Client: The target is a DUF6916 domain-containing protein.

Target sequence: MTIESLLPLVGSCFVSQTSHGSMPLYLYSVEALDRRGLPEHFAAPLSLIFSGSTQQMMSQDNYLLEHAEIGSLKLFLVPVVAPGTAPRDSAHYYQALLS

Starting nanobody, numbered sequentially along the chain: QVQLVESGGGLVQAGGSLRLSCAASGSISSIDAAGWYRQAPGKQRELVATIPPYGITNYADSVKGRFTISRDNAKNTVYLQMNSLKPEDTAVYYCRHYYVDSGTPKAYWGQGTQVTVSS

Consultant: All structures and binding effects discussed here are computed predictions, not measurements.

Client: Suppose I say P53I in the nanobody would impair recognition of the target. True?

Consultant: Not true; predicted recognition stays steady. In CDR2, isoleucine rests against target Tyr26 just as proline does. Binder Asp32 also reaches that ring, while binder Tyr54 loses a hydrogen bond to the backbone of target Pro24. Proline's rigidity appears dispensable here. The starting design remains the parent.

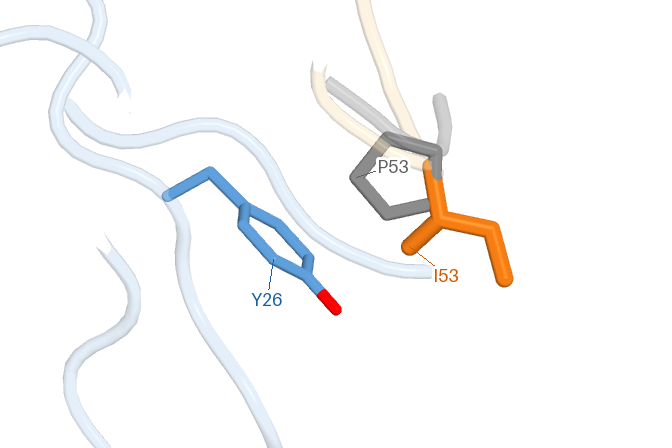
P53I beside target Tyr26, with the old side chain gray, the new one orange and the target blue. The close-ups each come from a single predicted structure, whose polar contacts are dashed; the description keeps to bonds found in a majority of the models.

Client: Is the T50Y variant a stronger binder?

Consultant: No, it's predicted to be weaker, so the parent stays. Thr50 in CDR2 lies against target Gly11, and with tyrosine the binder has no reliable placement. Glycine allows a close approach, which may leave too little room for an aromatic ring.

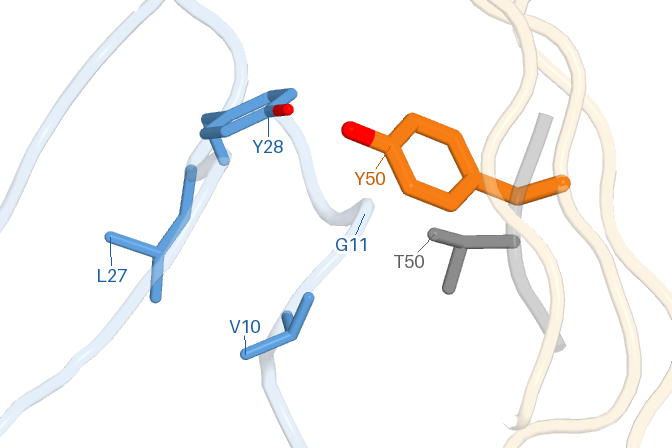
T50Y with target Val10, Gly11, Leu27 and Tyr28.

Client: Say what Y98W does to the interaction with the target.

Consultant: It tightens the modelled interaction. Either ring at this CDR3 position sits against target Ser12, but the broader indole may cover that surface better. Elsewhere, binder Asn58 gains contact with target Tyr28, and binder Tyr54 trades a hydrogen bond with target Ser51 for one to the backbone of target Ser53. Y98W is carried forward.

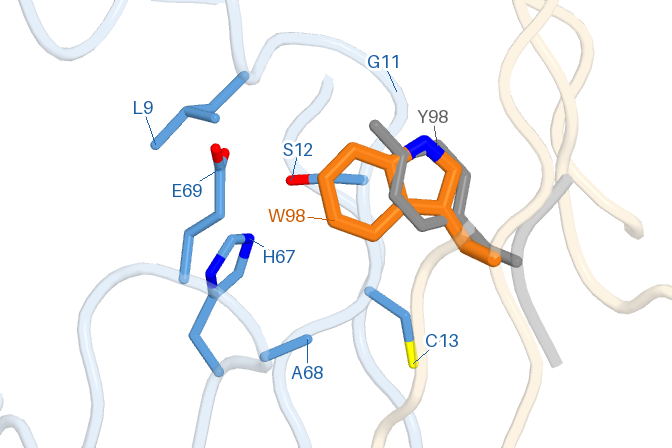
Y98W among target Leu9, Ser12, Cys13, His67 and Ala68.

Client: Would the N58M variant outcompete the parent for the target?

Consultant: Plausibly not; they look evenly matched in the predictions. Methionine touches target Val10 and Tyr28 from CDR2, as asparagine does, and binder Ile56 picks up target Pro87. A greasier, flexible chain seems to add little here, and the mutation is left behind.

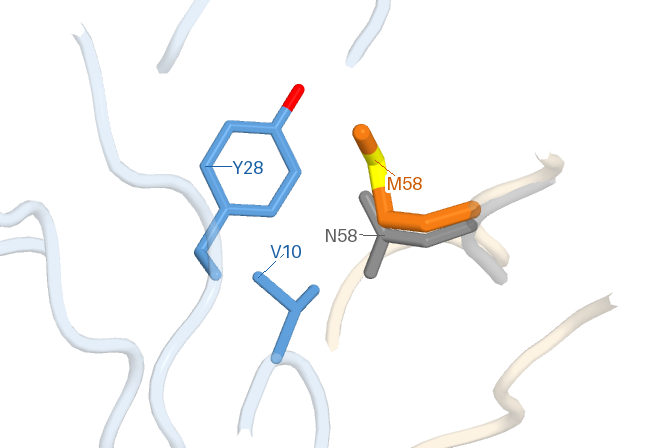
N58M beside target Val10 and Tyr28.

Client: Tell me if D32H+Y54I compromises binding.

Consultant: It doesn't; it strengthens predicted binding. In CDR1, Asp32 leans on target Tyr26, whereas His32 has no consistent partner in this variant. In CDR2, Ile54 keeps tyrosine's contacts with target Tyr26, Gly52 and Ser53 and adds Ala91. The hydrogen bonds to the target backbone at Pro24 and Ser53 go, but its own backbone bonds to target Ser51.

A compact hydrophobic side chain may suit this patch, though neither mutation can be credited alone. Both enter the parent.

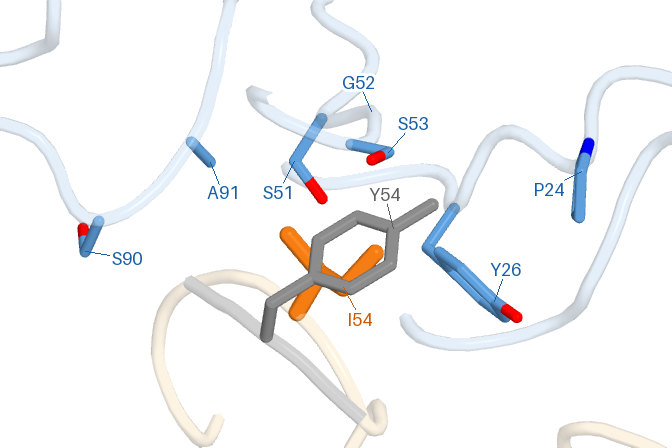
Y54I among target Tyr26, Ser51, Gly52, Ser53 and Ala91.

Client: I56V+R96N would impair recognition of the target. Is that true?

Consultant: True, recognition is expected to suffer. In CDR2, the shorter Val56 holds target Tyr28 and Ala86 but loses Pro87. In CDR3, Arg96 forms a salt bridge with target Glu69, while neutral Asn96 makes no lasting contact. A new hydrogen bond from binder Trp109 to that glutamate apparently doesn't compensate. Lost charge pairing, reduced packing or both could be responsible, and neither mutation is kept.

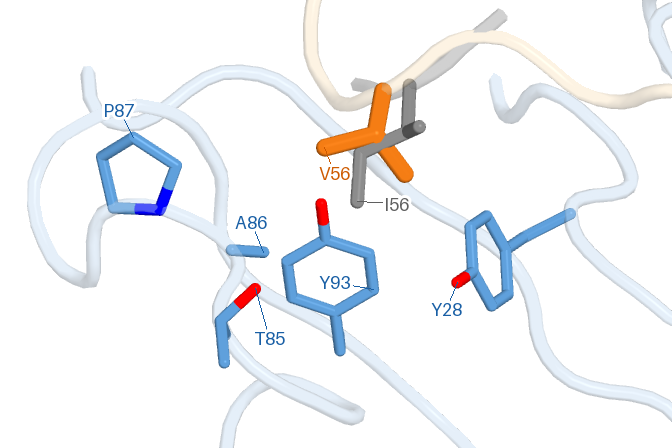
I56V with target Tyr28, Ala86 and Pro87.

Client: Does N58Y make a stronger binder?

Consultant: Yes, stronger by prediction, and it becomes the parent. Binder Tyr58 meets target Val10, as asparagine does, while binder Ile54 loses touch with target Ser53. No new partner explains the gain. Since methionine brings no benefit here, a flat, rigid ring may matter more than hydrophobicity alone.

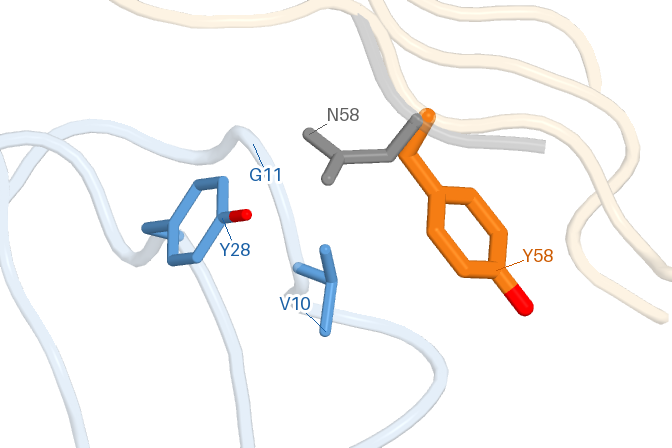
N58Y beside target Val10, Gly11 and Tyr28.

Client: What does I54L+P105M do to the interaction?

Consultant: It loosens the predicted interaction severely. In the parent, Ile54 engages target Tyr26, Ser51 and Gly52, and Pro105 in CDR3 nestles against target Val15, Glu66 and His67. The variant cannot be placed with confidence, so its contacts are unknown. Leucine branches differently and methionine is longer and floppier than proline, so either could spoil the fit. Both are dropped.

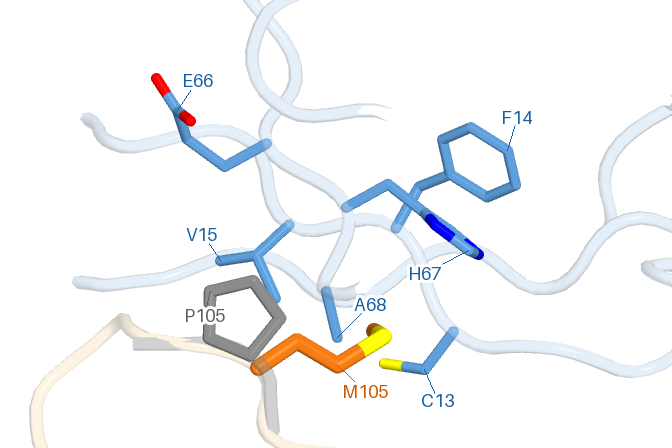
P105M overlaid on the parent's pose, near target Val15, Glu66 and His67.

Client: Would A107V beat the parent in a competition for the target?

Consultant: No, the predictions suggest it would lose. Ala107 in CDR3 only grazes target Ala68, and valine makes fuller contact. However, binder Trp98 loses target Leu9, His67 and Ala68 while gaining Cys13. The extra bulk may nudge the tryptophan from a better position, so a local gain comes at a neighbour's expense. Alanine stays.

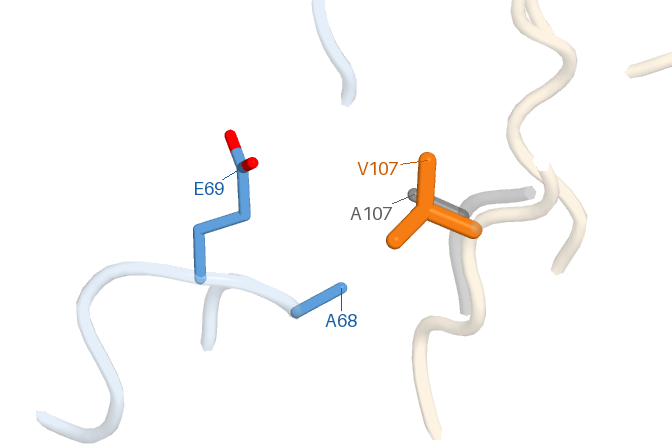
A107V beside target Ala68 and Glu69.

Client: Tell me whether P105K compromises binding.

Consultant: Yes, predicted binding is badly compromised. Proline's contacts with target Val15, Glu66 and His67 vanish, and lysine finds no stable partner despite that glutamate's opposite charge. The binder shifts, and its Thr50 loses a hydrogen bond to the backbone of target Val10. This single mutation suggests that proline's compact ring, or the loop shape it imposes, supports the wider interface. The parent is unchanged.

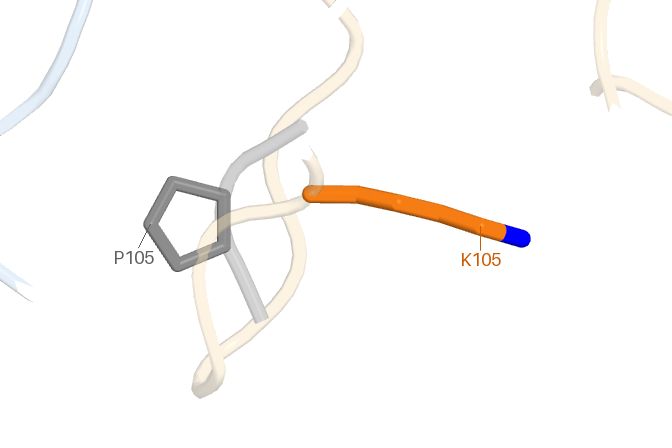
P105K with the parent overlaid on the variant's pose, and no target residue near enough to draw.

Client: True or not: H32N would impair recognition of the target.

Consultant: Not true; computed recognition holds steady. In the current parent, His32 touches target Pro24 and Tyr26 and hydrogen-bonds to the latter. Asparagine sustains none of this, which suggests those contacts contribute little overall. With nothing gained, histidine stays.

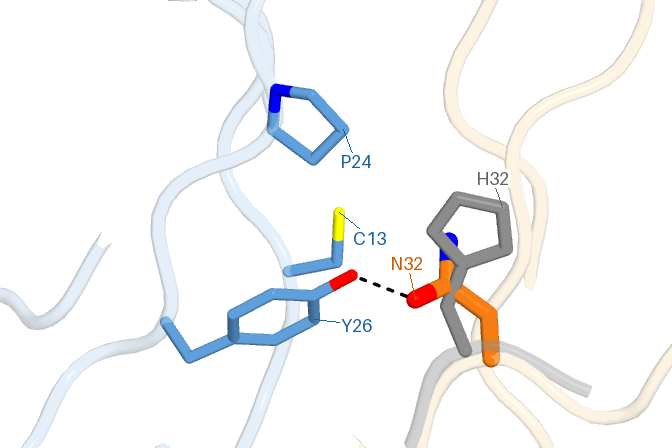
H32N with target Cys13, Pro24 and Tyr26.

Client: Is the P53N+K106R variant a stronger binder?

Consultant: Yes, it's predicted to be stronger. Binder Asn53 keeps proline's contact with target Tyr26, and Arg106 in CDR3 merely brushes target Ala68, as lysine does. The differences lie elsewhere: binder His32, Ala33 and Ile54 gain target Cys13, Ser12 and Ser53 respectively, while binder Trp98 loses target Leu9, His67 and Ala68. The loops may settle differently, but the contacts give no clear cause. The two mutations go forward together.

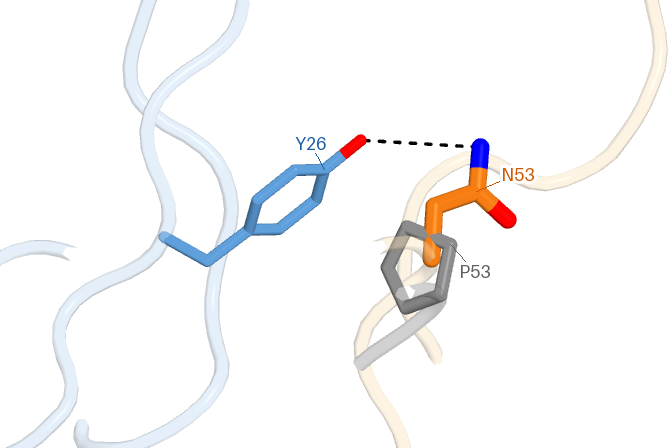
P53N beside target Tyr26.

Client: Say how G103S affects the interaction.

Consultant: Nothing notable happens; the modelled interaction holds. Gly103 in CDR3 skims target Val15, Gln17 and Ser22, and serine forms a hydrogen bond to the last of these. Such a bond may simply replace one with water, yielding little net benefit. The parent keeps glycine.

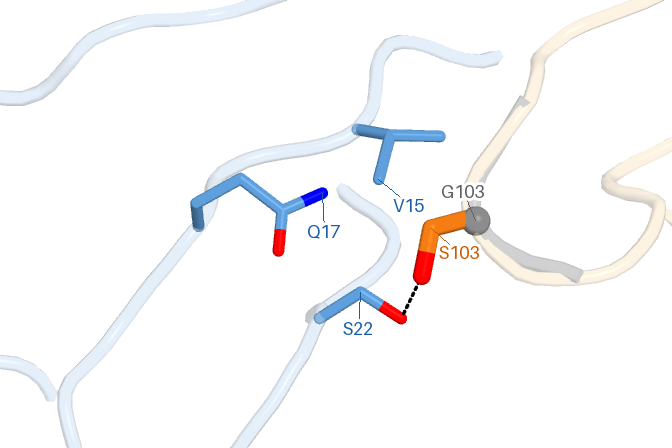
G103S with target Val15, Gln17 and Ser22.

Client: Would the P52A+N53G variant outcompete the parent?

Consultant: No, it would be expected to lose. Both parent residues lie against target Tyr26; binder Ala52 still does, but Gly53 hardly reaches it. Binder Ile54 also loses its backbone hydrogen bond to target Ser51 and its contact with target Ala91. Despite some new contacts elsewhere, trimming both side chains may leave CDR2 too flexible. The pair is set aside.

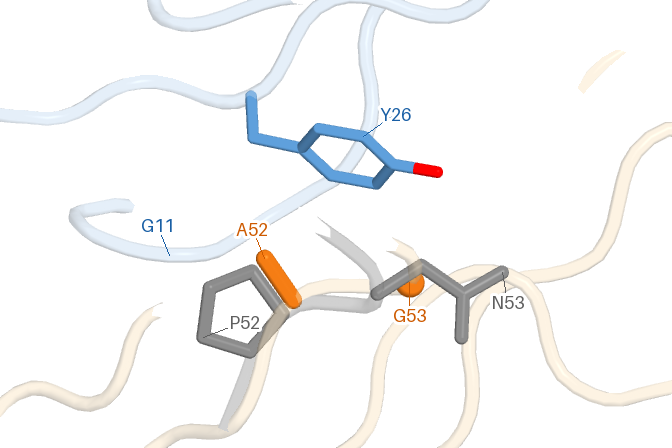
P52A+N53G beside target Gly11 and Tyr26.

Client: Does I54H compromise binding?

Consultant: No, predicted binding is intact. Histidine preserves the contacts with target Tyr26, Gly52 and Ser53 and the backbone hydrogen bond to target Ser51, giving up only target Ala91. The position evidently doesn't require a purely hydrophobic side chain. Isoleucine remains in the parent.

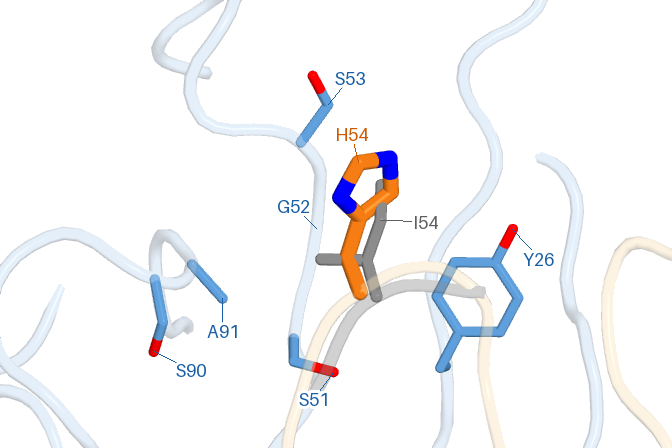
I54H among target Tyr26, Ser51, Gly52, Ser53 and Ala91.

Client: Take the statement that Y58D+P105D would impair recognition. True?

Consultant: True, predicted recognition is greatly impaired, and no dependable binding pose emerges. In the parent, Tyr58 covers target Val10, and Pro105 fits against target Val15, Glu66, His67 and Ala68. Aspartates would bring charge against both valines, and the one at binder position 105 might repel target Glu66. Their separate effects are unknown, and neither is retained.

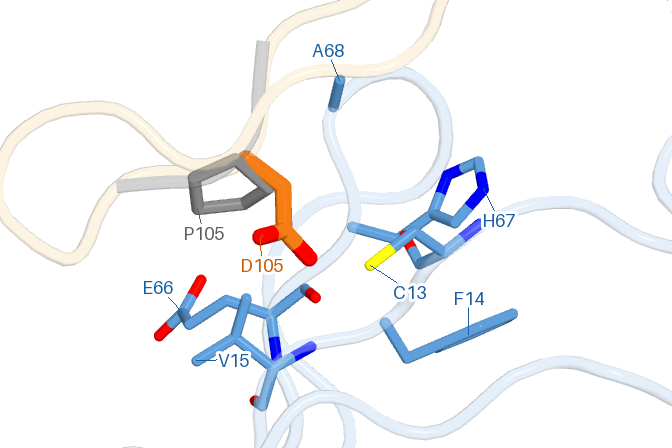
P105D overlaid on the parent's pose, near target Val15, Glu66, His67 and Ala68.

Client: Is the I56L variant a stronger binder?

Consultant: No, it's predicted to bind about as well. Leucine maintains the CDR2 contact with target Tyr28 and exchanges target Ala86 for Thr85. An equally large hydrophobic side chain seems to do the same job, so the parent stands.

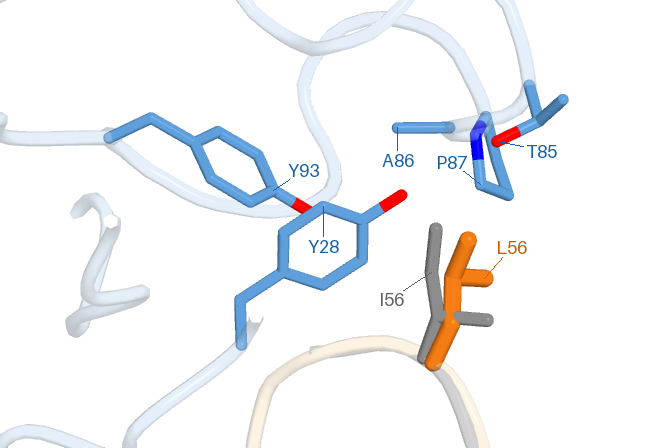
I56L with target Tyr28, Thr85 and Ala86.

Client: Which design comes out best overall?

Consultant: The one carrying D32H+P53N+Y54I+N58Y+Y98W+K106R. It is predicted to bind far better than the starting nanobody, with a confidently modelled interface.

Its sequence: QVQLVESGGGLVQAGGSLRLSCAASGSISSIHAAGWYRQAPGKQRELVATIPNIGITYYADSVKGRFTISRDNAKNTVYLQMNSLKPEDTAVYYCRHWYVDSGTPRAYWGQGTQVTVSS

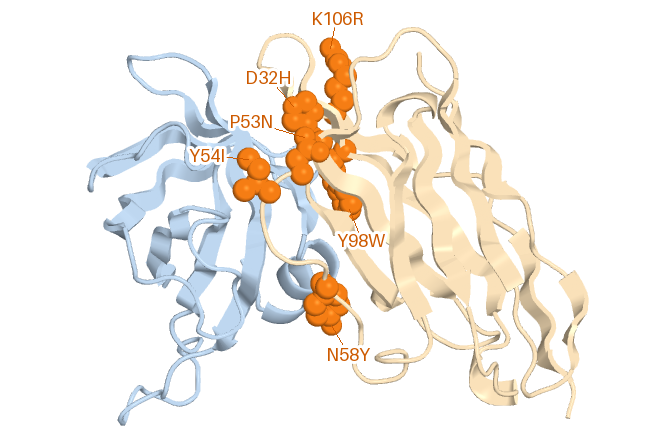
The whole final complex, with the target pale blue, the binder pale orange and side chains that differ from the start as orange spheres.

Client: What does this target want from a binder?

Consultant: The predictions favor large aromatic rings at two binder positions: Trp98 against target Ser12, and Tyr58 against target Val10. They strongly favor keeping binder Pro105 against target Val15 and the stretch from Glu66 to Ala68. Every variant replacing it fares far worse, although only lysine is tested alone.

Around target Tyr26 and Tyr28, they favor a well-packed CDR2, with Pro52, Asn53, isoleucine or histidine at 54, and isoleucine or leucine at 56. The preferred design also keeps the salt bridge from binder Arg96 to target Glu69, and hydrogen bonds from binder Tyr37 and Thr50 to the target backbone at Pro8 and Val10. Binder positions 32 and 103 tolerate the small polar replacements tried.

On the binder, the predictions argue against added bulk at 50 or 107 and lysine at 105. On the evidence of paired mutations only, they also discourage aspartates at 58 and 105, leucine at 54 with methionine at 105, trimming 52 and 53 together, and shortening 56 while removing the charge at 96.